Side-chain swaps in a minibinder against a DUF1643 protein

The target was a DUF1643 domain-containing protein from Nostocales.

Target sequence: MNHKRKPGYAKFDHIDGNKRKYRYLLRRIWDENLPQVTFVMLNPSKAGAEEDDPTLIRCIKYANSWGYGSLEVVNLFAYITTDPKKLKAKDIDPVGSKNDLYILSATKRAEKIILGWGAWLGNVSANKYPRIKNREKEVLSLINCQKPHYCLKLTKNGYPNHPVYLPKNIEPIIFPNRK

Starting binder sequence: LPDIPSKEELIRAFREIAEKLKKLDPEDEERMREVLQELLSYLVLGEYTDREERVVNKILAFFGSKIDPFELDAEEIEWLIEQVKEMIRVLKES

Every complex described here was modelled, and every binding outcome was predicted from those models rather than measured.

The first step swapped R to E at position 33, in the binder's second helix. Judged against the starting design, the predicted hold on the target was neither firmer nor looser. The arginine had formed a salt bridge with target D83 but also sat near the like-charged K85, whereas the glutamate hydrogen-bonded to target T82. One polar arrangement apparently stood in for another, and the start remained the working design.

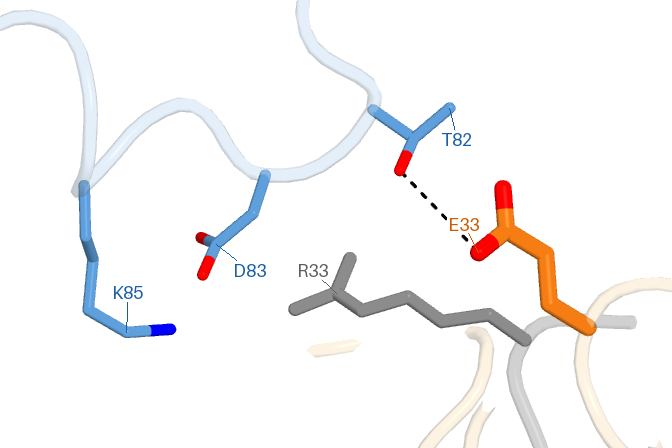
R to E at position 33, with the old side chain in gray, the new one in orange, and target T82, D83 and K85 in blue. Only one of the repeated predictions is pictured each time, with dashes for its possible hydrogen bonds; some don't hold up in repeat predictions, and the text doesn't count them.

Under S to Y at position 41, also in the second helix, the predicted affinity moved upward. The serine had only grazed target P54, while the tyrosine lay against target I57, and covering that hydrophobic side chain probably helped. Binder L1 also shifted from target N64 toward I57 and K61, while binder P2 lost target I57 and binder V44 lost target R58. Y41 joined the working design.

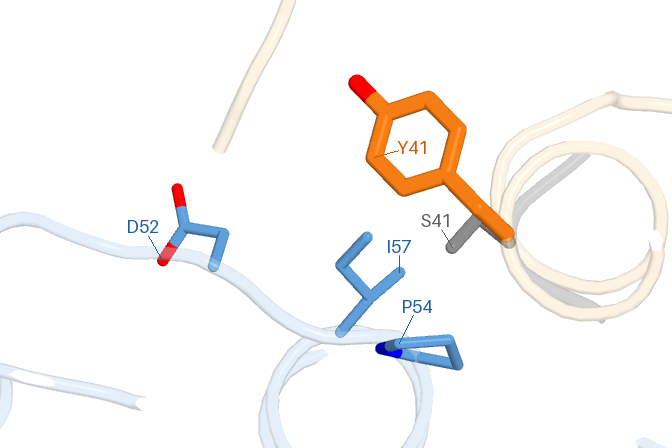
S to Y at position 41, with target D52, P54 and I57.

With L to F at position 1, in the N-terminal loop, the binder was expected to bind as before. The leucine had touched target I57, I60 and K61. The phenylalanine kept I60 but otherwise turned to target R5 and W30, in what seems to have been an even trade of surfaces. The leucine stayed.

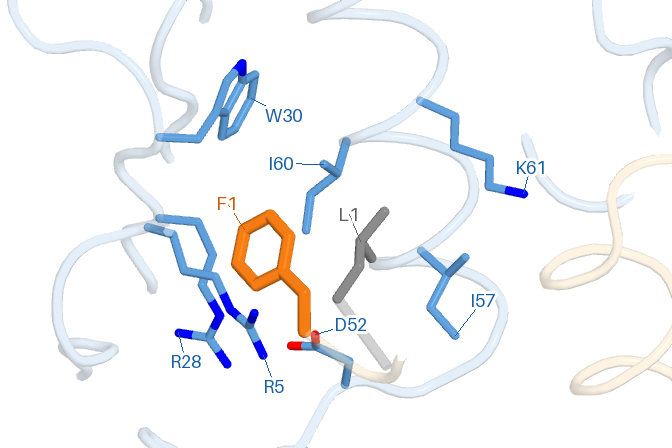
L to F at position 1, with target R5, W30, I57, I60 and K61 among the residues drawn.

Against the working design, L to R at position 45 was predicted to leave a poorer binder. At this site in the second helix, both residues rested on target I57 and made a backbone hydrogen bond to target K61. Elsewhere, binder L1 lost I57 and K61, while binder P2 regained I57. A positive charge may be ill suited to a spot beside an isoleucine and a lysine, and the swap was dropped.

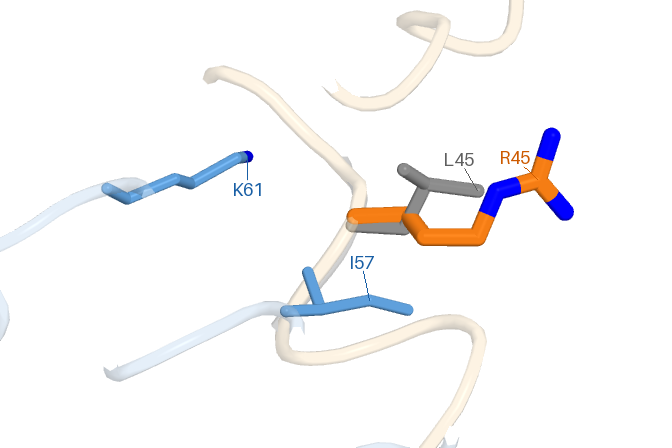
L to R at position 45, with target I57 and K61.

For Y to E at position 48, in the loop after the second helix, the binding outlook was computed to be negative. The tyrosine had only brushed target K168, and the glutamate found no lasting partner, so direct contacts explain little. The cost may have been indirect: binder E47 gained bonds to target R58 and K168, but binder L45 lost its hydrogen bond to target K61, and binder L1 came away from I57 and K61. Y48 was retained.

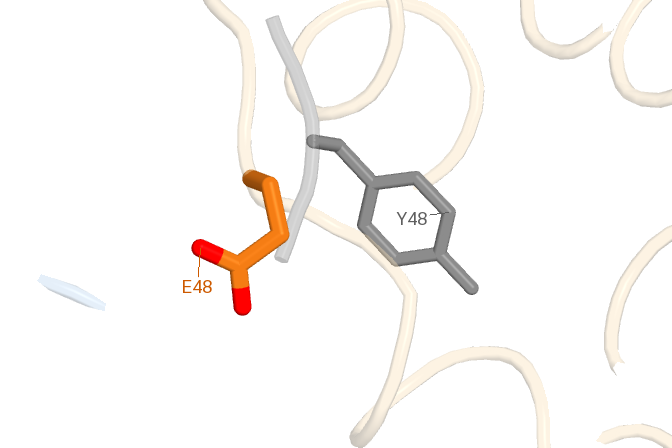
Y to E at position 48, with no target residue near enough to draw.

When E was swapped to D at position 53, in the third helix, predicted binding stayed put. The shorter aspartate kept the glutamate's contact with target K168 and added a salt bridge to it. Surface salt bridges often bring little net gain, because both charges are already well served by water, and that may have applied here. The working design kept E53.

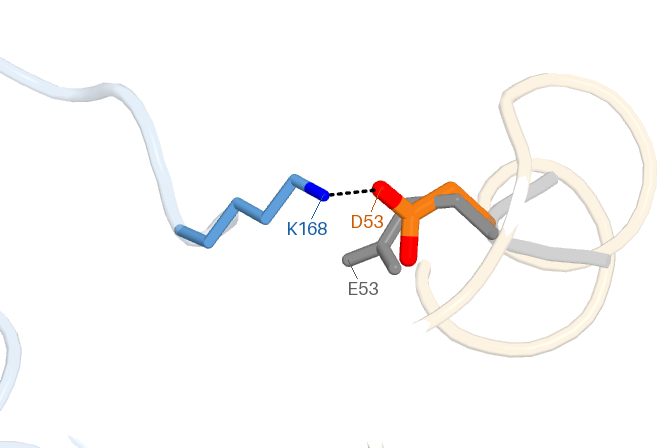
E to D at position 53, with target K168.

The next step swapped V to Y at position 44, in the second helix. Judged against the working design, the modelled hold was far looser. The valine had nestled against target P54 and I57, with its backbone hydrogen-bonded to target K61. The tyrosine variant could not be placed reliably on the target, so there were no new contacts to read. The ring was plausibly too large for the space, and the valine stayed.

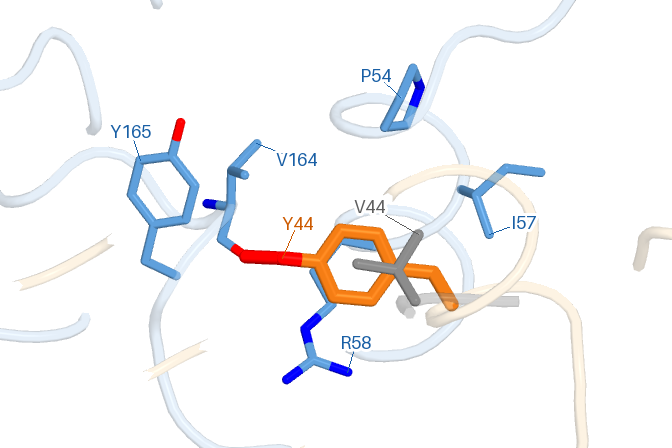
V to Y at position 44, with target P54, I57, R58, V164 and Y165.

Under F to L at position 63, in the third helix, the computed affinity rose. Both side chains leaned on target Y165, so that contact alone does not explain the gain. Binder V44 recovered target R58, however, and binder D68 no longer sat close to the like-charged target D83. The smaller leucine may have let the binder settle more comfortably, and it was carried forward.

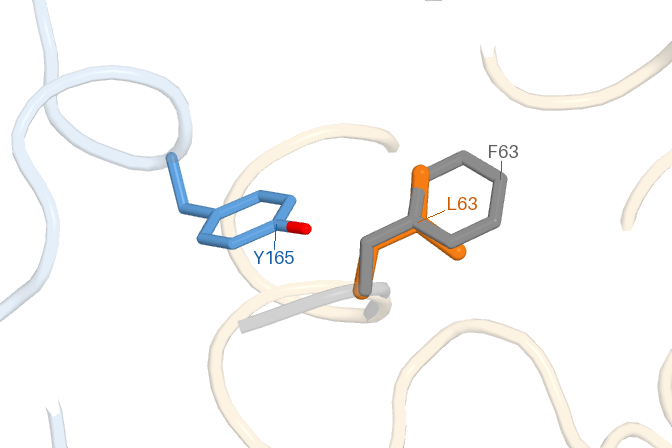
F to L at position 63, with target Y165.

With P to F at position 2, the binder was predicted to bind the target more readily. In the working design the proline had touched only target D52. The phenylalanine kept that contact and reached across I57, I60 and K61 on a target helix, while binder L1 gave up I57 and gained target W30 and N64. The ring likely gave the N-terminal loop a broader hydrophobic footing. F2 entered the working design.

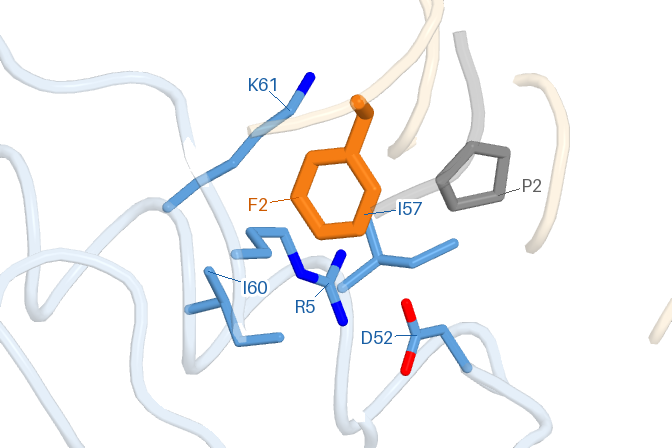
P to F at position 2, with the old binder laid onto the new pose beside target R5, D52, I57, I60 and K61.

Against the working design, K to E at position 58 was predicted to leave the binder essentially unchanged. Neither residue at this third-helix site made a persistent contact with the target, which is probably why reversing the charge mattered so little. The swap was not kept.

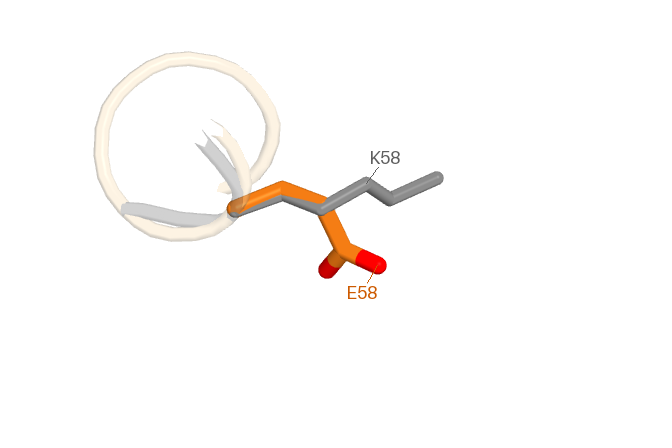
K to E at position 58, with no target residue within drawing range.

For V to D at position 44, the predicted binding outlook was strongly negative. The valine had fitted against target P54, I57 and R58. The aspartate lost P54 but gained a salt bridge with R58, and new backbone hydrogen bonds linked this part of the binder to target K168. Added contacts can mislead: stripping water from a charge in a largely nonpolar site probably cost more than these bonds repaid. V44 remained.

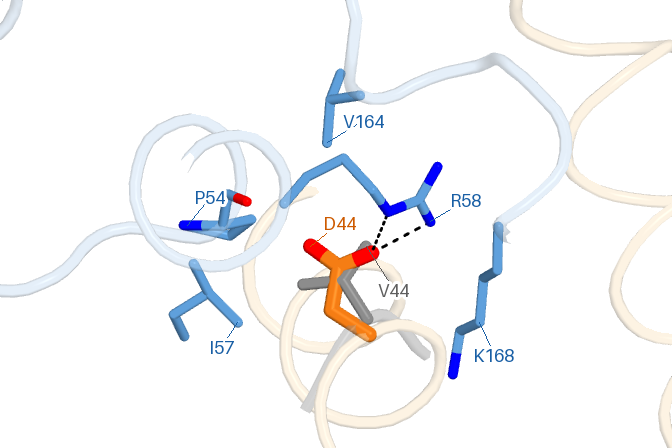
V to D at position 44, with target P54, I57, R58, V164 and K168.

When E was swapped to W at position 71, in a binder loop, modelled binding held level. The glutamate's salt bridge with target K85 disappeared, and the tryptophan found nothing stable to rest on. This suggests that the bridge contributed little. The working design kept E71.

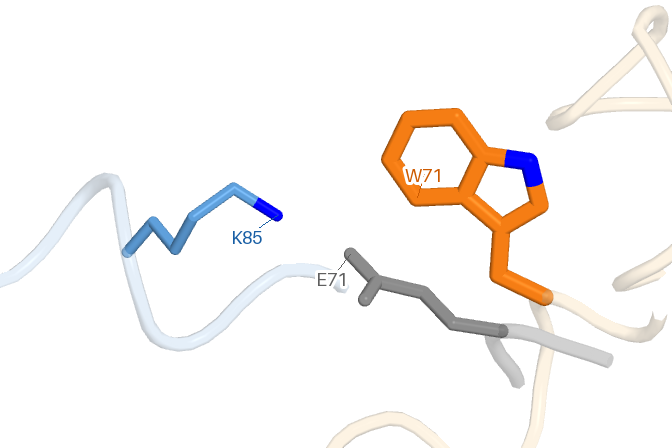
E to W at position 71, with target K85.

Another step swapped L to R at position 1, and the predicted hold was looser than that of the working design. The leucine had lain against target W30, I60 and N64, with a backbone hydrogen bond to target R5. The arginine gave these up for a salt bridge with target D52 and came close to target R5 and R28. Lost hydrophobic contact and charge repulsion probably outweighed the bridge, and the swap was set aside.

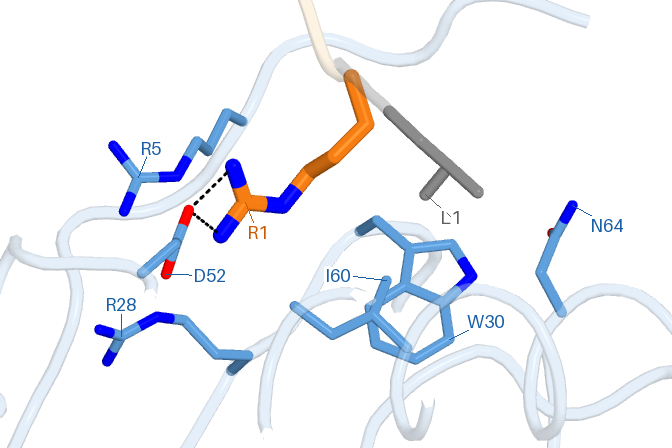
L to R at position 1, with target R5, R28, W30, D52, I60 and N64.

Under L to I at position 60, in the third helix, the expected affinity did not move appreciably. The isoleucine preserved the leucine's contact with target Y165 and added target L166, while binder V44 lost touch with target R58. These similar side chains seem to have served equally well, and L60 stayed.

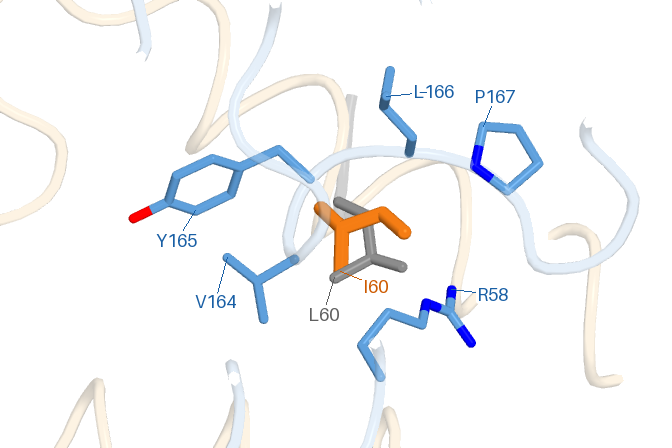
L to I at position 60, with target R58, V164, Y165, L166 and P167.

With G to F at position 64, also in the third helix, the binder was computed to bind less readily. The glycine had scarcely met target Y165, whereas the phenylalanine pressed against target N161 and Y165, and binder R33 lost its hydrogen bond to the backbone of target T82. The ring may have crowded a place where the two proteins approached closely. The glycine was retained.

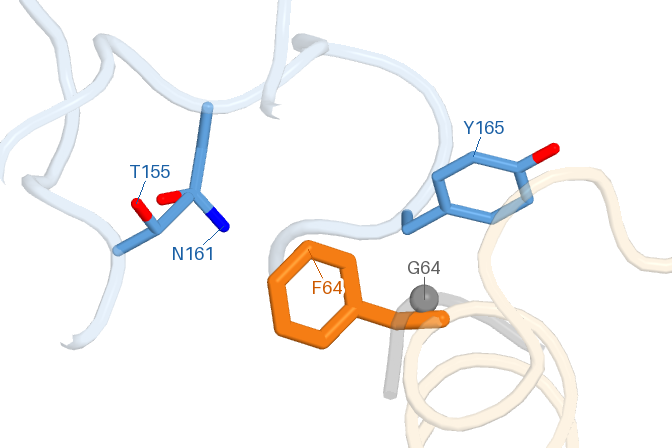
G to F at position 64, with target T155, N161 and Y165.

The best design overall carried S to Y at position 41, F to L at position 63 and P to F at position 2. It was predicted to bind far better than the start, and its interface was modelled with confidence.

Final binder sequence: LFDIPSKEELIRAFREIAEKLKKLDPEDEERMREVLQELLYYLVLGEYTDREERVVNKILAFLGSKIDPFELDAEEIEWLIEQVKEMIRVLKES

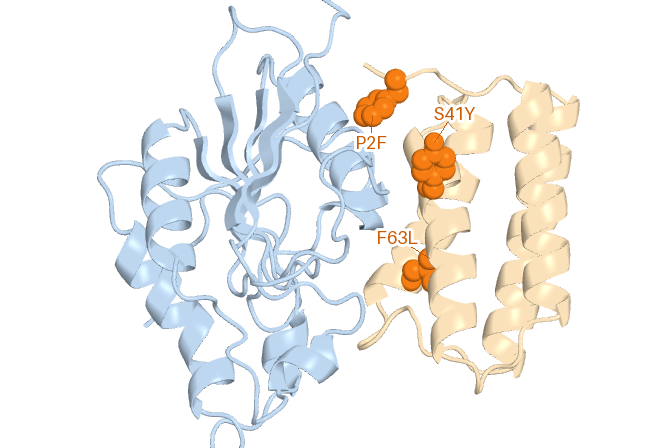
The whole final complex, with the target in pale blue, the binder in pale orange, and the changed side chains F2, Y41 and L63 as orange spheres.

The predictions favored a binder that laid well-sized hydrophobic side chains over two areas of the target. The first was the helical surface from target P54 to N64, centered on I57, which was met by binder L1, F2, Y41, V44 and L45. Aromatic rings were favored at positions 2 and 41, and position 1 accepted either leucine or phenylalanine when proline followed it. Position 44 was the most sensitive tested, with compact, nonpolar valine far ahead of both a bulky ring and an acid. The second area was target Y165, surrounded by binder L40, L60, L63 and P69. Moderate size suited it, with leucine or isoleucine at position 60, leucine over phenylalanine at 63, and glycine over phenylalanine at 64.

Swaps of the charged binder residues at positions 33, 53, 58 and 71 made little predicted difference, even when a salt bridge was made or lost. The models favored keeping Y48 despite its slight contact, and avoiding arginine at positions 1 and 45, acids at 44 and 48, and large rings at 44 and 64.